Engineer: The binder covers a mostly helical face of a Sel1 repeat protein from Kandleria vitulina, where leucines and tyrosines lie among charged side chains.

The target sequence is: MDIETLRKEVTQGNMQALFSLAQKYWQGEGVKKSKKKALELWNEGALKGDGVCAFHLGTLYEKGLIVKKDYNQARYYYLIAYRNHHKEGTLRLAYFYEHGLGLYKDIEKAKELYCEVEEWSEK

The starting minibinder is: MSPRLSEEEAWRALWRAFRMVFRGAGDDPEALEKIARFIKRLLERISSPEARRRAFLLYQVIEELREDALRRRRLRRLLRQ

Predicted complex (target, then binder):
């Protein structure tokens, strides 16, 4: 799918197209490589409720991939993923509470989050 | 009573609030409180159910970040004593 088609799909709310367009800017595929534009697109997805974009950004900050490693920023994005019912993002947030990454350690909150994910799976 | 925002104006305002946390406000409880109040005022002006849902979700995220920031500040004070 070419860049202009992806851009049209993004304006129509297609989150898969948004993620694909961000990847193309990250890789420089069909457009000039732009970390800034890739991050802007992933952040747009996160704001608009796409838990996959939020989770992806969380992993970038947790691991320091294309951005400087920052557990506080990773936590912010995992919290957004949690609020959008993204299972893996919620598990990462629980892990952060369990081990005190980017926040004060809170085992009870971690247990709460792990239990919430289990409840989502049983529905 | 504040005038209603257009769909585009609502998303632009939410985008601004979202990006403010990026700039390091995420560890400053006073800055986070200001952002939370901004979002609360936006909720009164947003007509779109989707934009309102996103605004409320962002408000919840900001409040959780603020609570964590306050907890961290308390710990730092205890450790400095």
């Amino acid at each position: 799918m070419d860049i202009e088609t992806l851009r049209k799909e993004v304006t129509q709310g297609n989150m898969q197209a948004l993620f694909s367009l961000a990847q193309k800017y990250w890789q420089g595929e069909g457009v000039k490589k732009s970390k800034k534009k890739a991050l802007e697109l992933w952040n747009e997805g996160a704001l608009k409720g796409d838990g996959v974009c939020a989770f992806h950004l969380g992993t970038l900050y947790e691991k320091g991939l294309i951005v400087k490693k920052d557990y506080n920023q990773a936590r912010y994005y995992y919290l957004i993923a949690y609020r959008n019912h993204h299972k893996e993002g919620t598990l990462r947030l629980a892990y952060f509470y369990e081990h005190g990454l980017g926040l004060y350690k809170d085992i009870e909150k971690a247990k709460e989050l792990y239990c919430e994910v289990e409840e989502w799976s049983e529905k | 009573m504040s005038p209603r925002l257009s769909e585009e104006e609502a998303w632009r305002a939410l985008w601004r609030a979202f990006r403010m946390v990026f700039r390091g406000a995420g560890d400053d409880p006073e800055a986070l409180e200001k952002i939370a109040r901004f979002i609360k005022r936006l909720l009164e002006r947003i007509s779109s159910p989707e934009a309102r849902r996103r605004a409320f979700l962002l408000y919840q995220v900001i409040e959780e970040l603020r609570e964590d920031a306050l907890r961290r500040r308390r710990l730092r004070r205890l450790l400095r004593q």

Analyst: The binder's first and third helices rest on that face. All structures and binding effects here are computed, not measured. Each mutant is compared with the parent sequence, the best design so far. Substituted residues are always the binder's, and the residues they touch are the target's.

Engineer: Take threonine in place of Arg19 and methionine in place of Gln60, neither in steady contact with the target. Does that make a better binder?

Analyst: No, a far worse one is predicted, with no reliable binding arrangement. The contacts don't explain why.

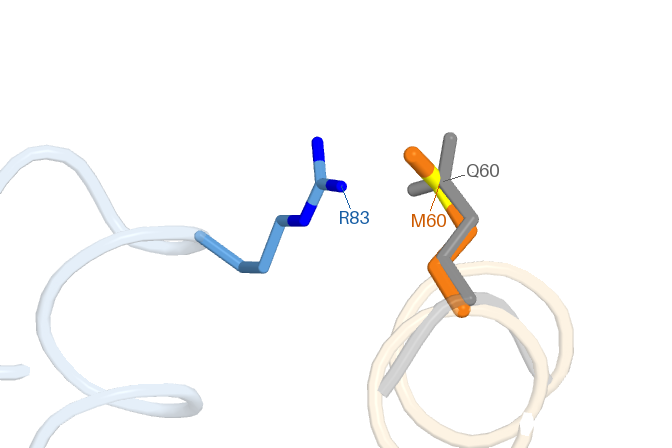
Methionine in place of Gln60, overlaid on the parent pose near target Arg83, with old side chains gray, new ones orange and target residues blue. Dashes in these pictures mark polar contacts in a single prediction; some don't hold up in repeat predictions, and the text doesn't count them.

Engineer: Arg54 lies against Lys48 and hydrogen-bonds to Asn84, while Leu57 touches Arg83. True or false: glutamate in place of Arg54 with isoleucine in place of Leu57 changes binding very little.

Analyst: False; predicted binding deteriorates sharply, and the placement becomes uncertain. Charge reversal or altered packing could be responsible.

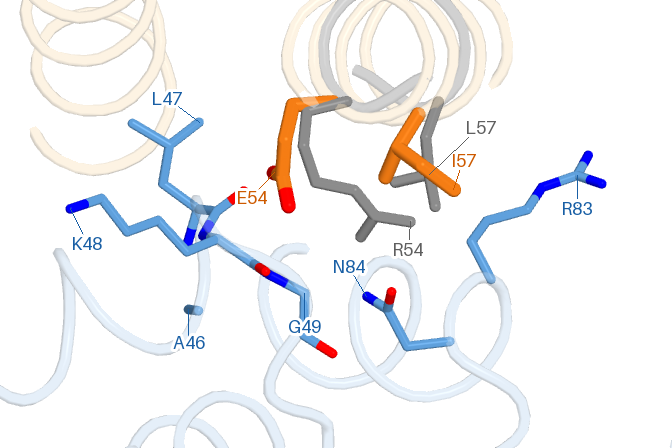
Glutamate in place of Arg54 and isoleucine in place of Leu57, overlaid on the parent pose near target Lys48, Arg83 and Asn84.

Engineer: Is leucine in place of Arg19, with phenylalanine in place of Leu65, harmful or helpful? Leu65 nestles against Arg75, Tyr76 and Leu79.

Analyst: Harmful, by prediction. Leu19 stays off the target, while Phe65 trades Leu79 for Asn72. The binder's Gly26 gains a backbone hydrogen bond to Asn72, but its Trp11 loses Leu47 and its Arg71 loses Tyr104. The larger ring may nudge the binder out of position.

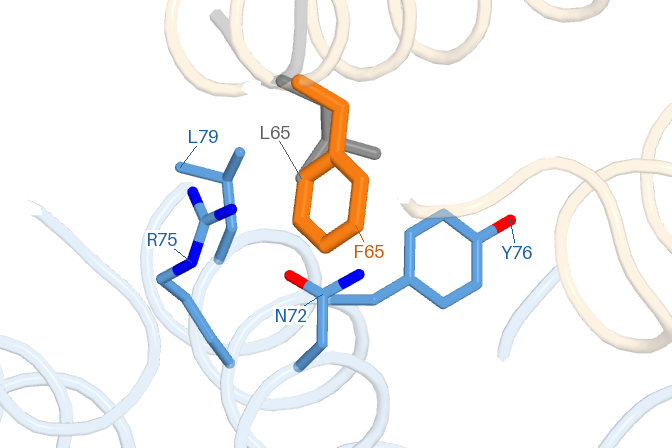
Phenylalanine in place of Leu65, with target Asn72, Arg75, Tyr76 and Leu79.

Engineer: Phe18 sits among Asn43, Ala46, Leu47, Tyr76, Tyr77 and Ile80, and loop residue Gly26 grazes Arg75. Is serine in place of Phe18, with tyrosine in place of Gly26, likely to hurt?

Analyst: Yes, it likely hurts badly, and no convincing complex emerges. Small, polar serine would leave that largely hydrophobic pocket unfilled, though the loop change may also contribute.

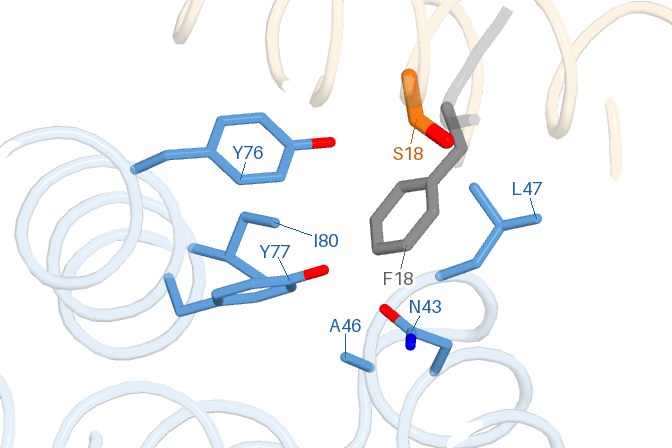
Serine in place of Phe18, with target Leu47, Tyr76, Tyr77 and Ile80.

Engineer: Does phenylalanine in place of Leu14, with asparagine in place of Asp27, improve binding? Leu14 touches Leu47, and Asp27, in the loop, brushes Asn72.

Analyst: No, predicted binding is much worse, without a dependable pose. The ring may crowd Leu47, or the loop may need its negative charge.

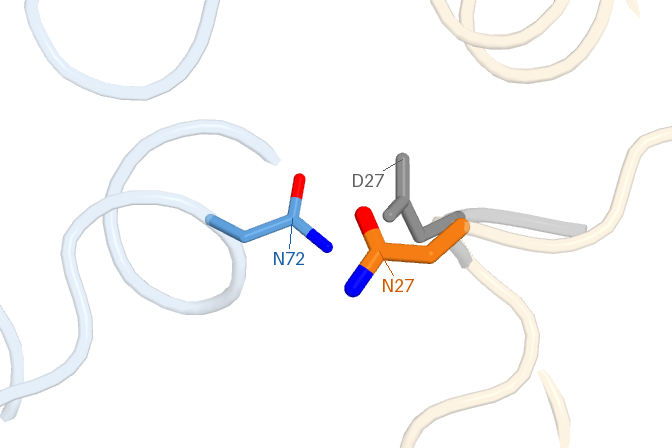
Asparagine in place of Asp27, overlaid on the parent pose near target Asn72.

Engineer: Leu58 just reaches Tyr76, and Leu75 leans on Tyr104. Is lysine in place of Leu58, with phenylalanine in place of Leu75, likely to make the binder stickier?

Analyst: No, likely far less sticky, with no settled position. Lysine may bring charge into a hydrophobic spot, but the ring's effect can't be separated out.

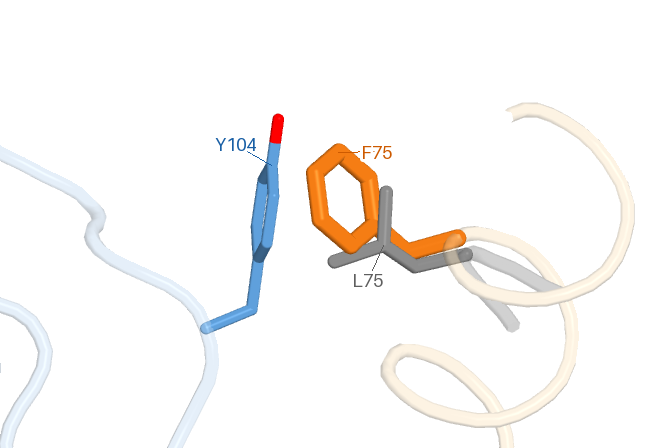
Phenylalanine in place of Leu75, overlaid on the parent pose near target Tyr104.

Engineer: Do methionine in place of the pocket residue Phe18 and phenylalanine in place of Glu64 make a better binder? Glu64 touches Leu79 and forms a salt bridge with Arg83.

Analyst: No, a much worse one is expected, and its docking is unclear. Flexible methionine may fill the pocket less well than a flat ring, and phenylalanine cannot form the salt bridge.

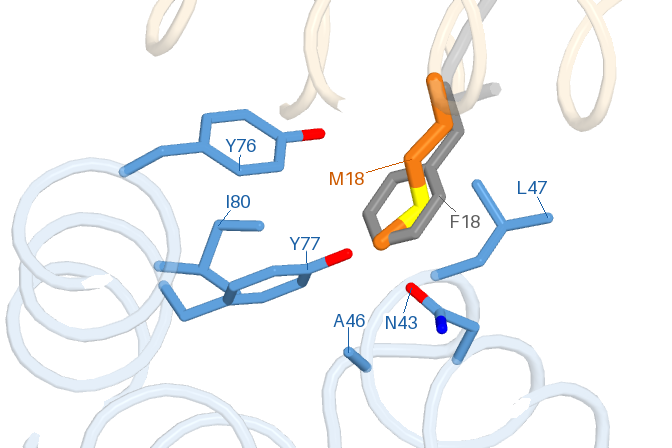
Methionine in place of Phe18, with target Asn43, Leu47, Tyr76 and Ile80.

Engineer: True or false: methionine in place of Phe18, now with tyrosine in place of the non-contacting Gln60, changes binding very little.

Analyst: False; computed binding falls steeply, again with no trustworthy pose. Every mutant so far lacking Phe18 suffers, which suggests the ring matters, although each has a second substitution.

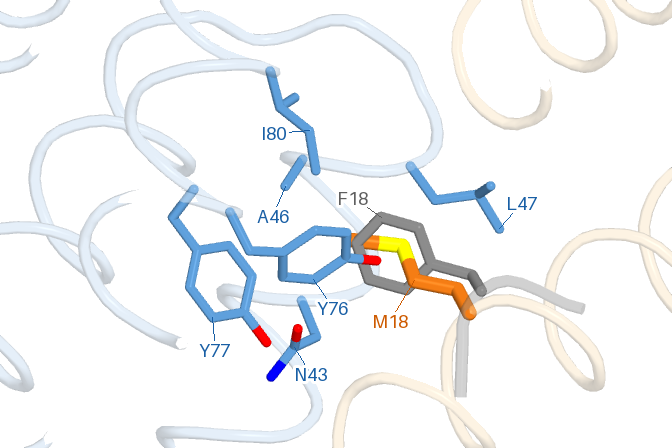
Methionine in place of Phe18, with target Ala46, Leu47, Tyr76 and Tyr77.

Engineer: Is alanine in place of Gln60, with lysine in place of Glu64, the partner of Arg83, harmful or helpful?

Analyst: Very harmful in the prediction, which finds no clear complex. Lysine plausibly turns attraction to Arg83 into repulsion.

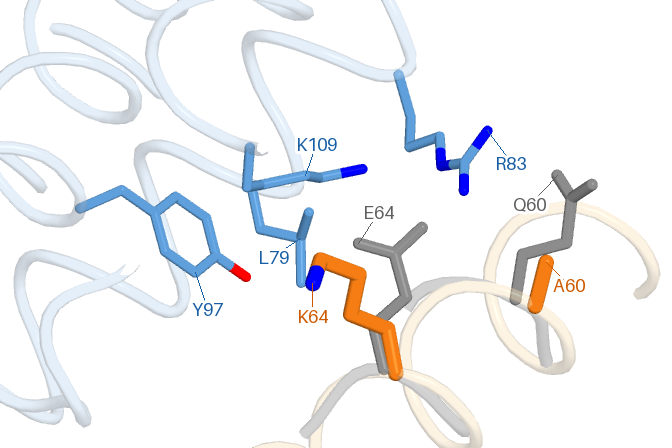
Alanine in place of Gln60 and lysine in place of Glu64, overlaid on the parent pose near target Leu79, Arg83 and Lys109.

Engineer: Is tyrosine in place of both Leu14, which rests on Leu47, and Gln60 likely to hurt the interaction?

Analyst: Yes, it likely hurts greatly. The binder adopts a different pose: Tyr14 touches and hydrogen-bonds to Glu88, while Tyr60 hydrogen-bonds to Gln23 and Gln27 and lies against Trp26 and Trp42. These contacts apparently don't make up for the original fit.

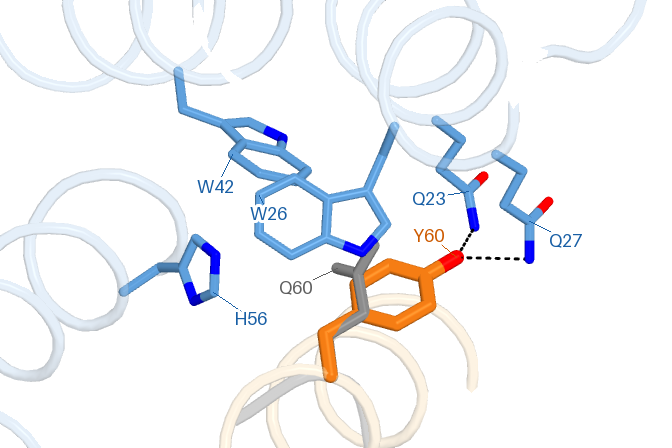
Tyrosine in place of Gln60, with the old binder overlaid on the new pose near target Gln23, Trp26, Gln27 and Trp42.

Engineer: Trp11 covers Leu47 and Lys48. Asp68 forms a salt bridge with Arg75 and a hydrogen bond with Tyr97. Does tyrosine in place of Trp11, with alanine in place of Asp68, improve binding?

Analyst: No, modelled binding becomes much worse, and the pose is unresolved. Tyrosine offers less surface and alanine no polar group, so either could matter.

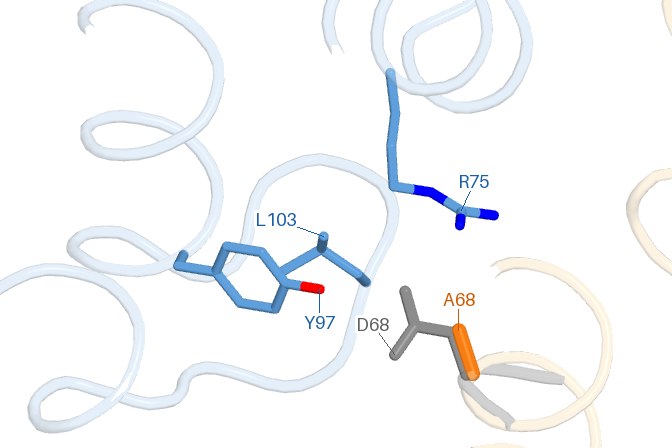
Alanine in place of Asp68, overlaid on the parent pose near target Arg75, Tyr97 and Leu103.

Engineer: Is arginine in place of Leu65, beside Arg75, Tyr76 and Leu79, with phenylalanine in place of Leu75, beside Tyr104, likely to make it stickier?

Analyst: No, likely much less sticky, with no firm placement. Arginine would add positive charge next to the target's Arg75. Phe75 has now appeared in two poor mutants, so it is suspect too.

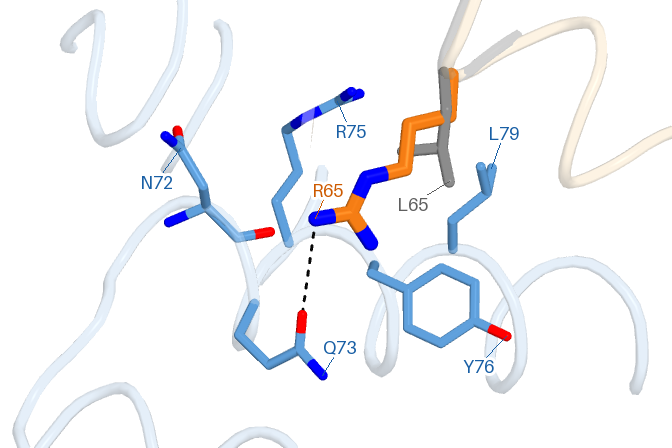
Arginine in place of Leu65, with target Arg75, Tyr76 and Leu79.

Engineer: Do lysine in place of Asp27, near Asn72, and glutamine in place of Arg54, which contacts Lys48 and Asn84, make a better binder?

Analyst: No, a far worse one by prediction, lacking a credible pose. The loop's charge is reversed and the Asn84 bond is put at risk, but this pair can't show which matters.

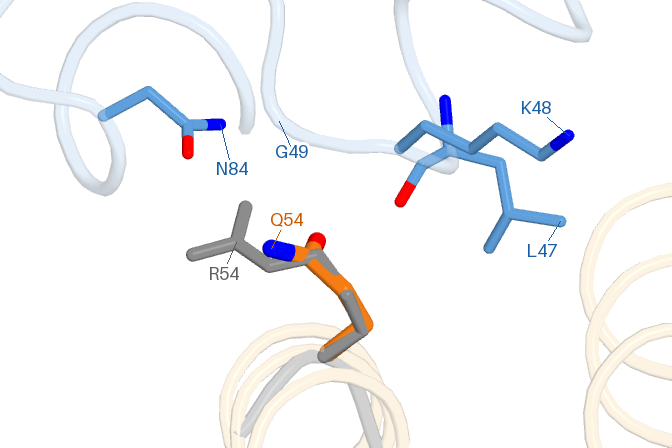
Glutamine in place of Arg54, overlaid on the parent pose near target Leu47, Lys48 and Asn84.

Engineer: True or false: tyrosine in place of both Glu50, which has no steady contact, and Arg54, between Lys48 and Asn84, changes binding very little.

Analyst: False; predicted binding deteriorates heavily, and no definite arrangement appears. Rigid rings may fit this edge of the interface poorly.

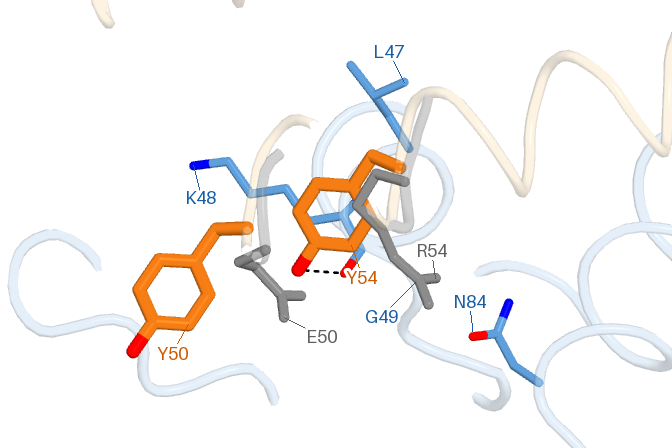
Tyrosine in place of Glu50 and Arg54, with target Leu47, Lys48, Gly49 and Asn84.

Engineer: Is glutamine in place of Arg54, next to Lys48 and Asn84, with valine in place of Leu57, on Arg83, harmful or helpful?

Analyst: Helpful, by a large predicted margin, so this mutant becomes the parent sequence. Gln54 hydrogen-bonds to the backbone of Leu47 and lies against Lys48 and Gly49. Val57 keeps the Arg83 contact, and the binder's Glu64 gains a salt bridge with Lys109. A neutral amide may suit the area around Lys48 better than another positive charge. Yet Gln54 fared badly alongside Lys27, so either that lysine was damaging or glutamine needs the change at 57.

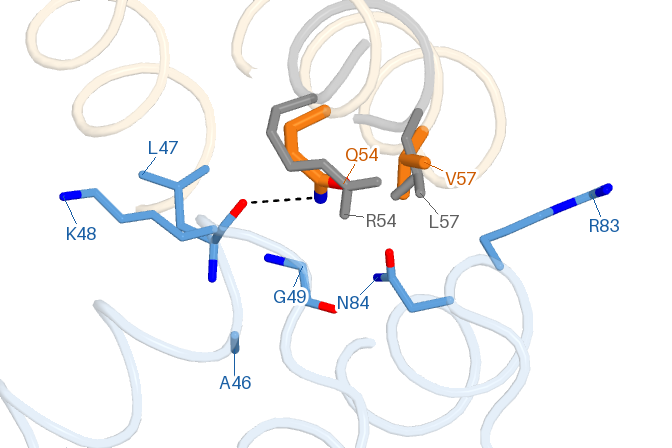
Glutamine in place of Arg54 and valine in place of Leu57, with target Leu47, Lys48, Gly49 and Arg83.

Engineer: In this parent, Phe22 touches Gln73 and Tyr76, with a backbone hydrogen bond to Gln73. Asp68 still pairs with Arg75 and Tyr97. Is alanine in place of Phe22, with glutamate in place of Asp68, likely to hurt?

Analyst: No, it should help, and both substitutions join the parent sequence. Ala22 touches only Tyr76. Glu68 gives up the polar partners and rests on Leu103, while the binder's Arg72 gains packing against Leu103 and Tyr104. Closer seating on that target loop may outweigh the lost bonds, though neither substitution can be credited alone.

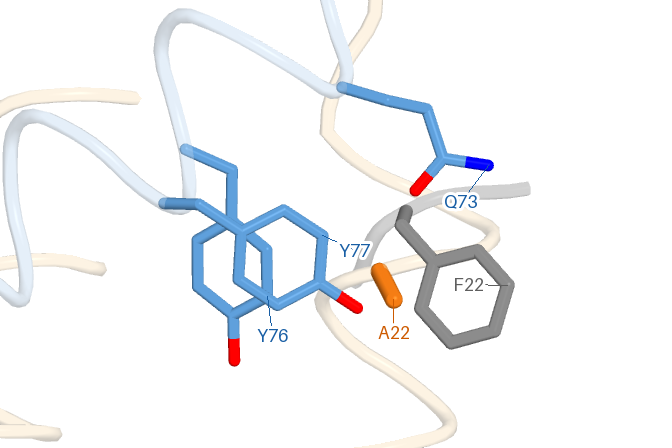
Alanine in place of Phe22, with target Gln73, Tyr76 and Tyr77.

Engineer: Does alanine in place of Lys40, with isoleucine in place of Val57, improve binding? Lys40, on the second helix, has no steady target contact, and Val57 touches Arg83.

Analyst: No, it's predicted to be roughly neutral, so the parent sequence stays. Ala40 remains off the target and Ile57 still touches Arg83. The binder's Trp15 gains the target's Glu40, while its Val61 loses Arg83. Position 57 seems to accept either branched side chain, which casts suspicion on Glu54 in the earlier isoleucine mutant.

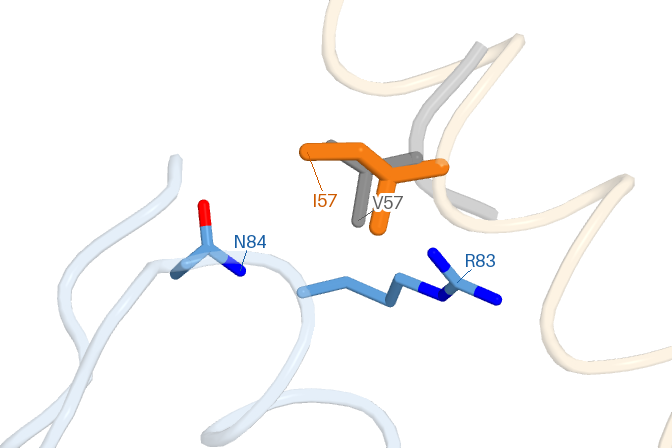
Isoleucine in place of Val57, with target Arg83 and Asn84.

Engineer: Which design comes out best overall?

Analyst: The one carrying Ala22, Gln54, Val57 and Glu68. Its modelled interface is confident, and its predicted binding is far better than the starting design's.

Its sequence is: MSPRLSEEEAWRALWRAFRMVARGAGDDPEALEKIARFIKRLLERISSPEARRQAFVLYQVIEELREEALRRRRLRRLLRQ

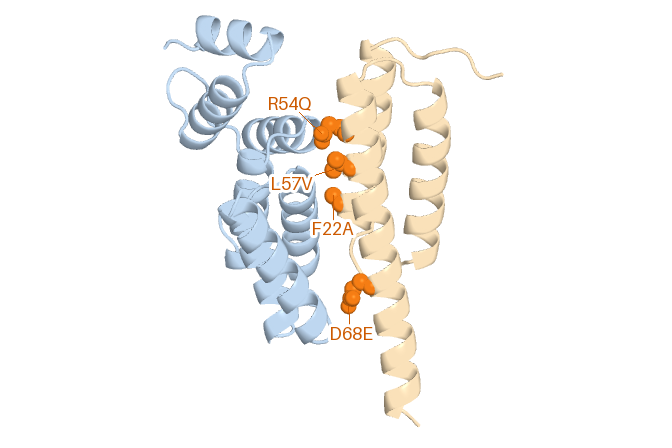
The final complex, with the target pale blue, the binder pale orange and side chains that differ from the start as orange spheres.

Engineer: What does this target want from a binder?

Analyst: The predictions favor a hydrophobic core with carefully placed polar edges, though paired substitutions leave individual roles tentative. On the binder's first helix, that means aromatic Phe18 in the pocket, with Trp11, Leu14 and Trp15 over the target's Leu47. Alanine suffices at 22. On the third helix, aliphatic Val61 and Leu65 cover the target's Tyr76 and Leu79.

Around that core, they favor neutral glutamine at binder position 54, valine or isoleucine at 57, and an acid at 64 facing the target's Arg83. The binder's Glu68, Arg72 and Leu75 supply packing against the target's Leu103 and Tyr104 loop.

They argue against removing the ring at 18, enlarging 14, 65 or 75, and putting positive charge at 58, 64 or 65. Changes to the binder's Arg19, Asp27 and Gln60 also call for caution: these hardly touch the target at the start, yet every mutant altering them has worse predicted binding.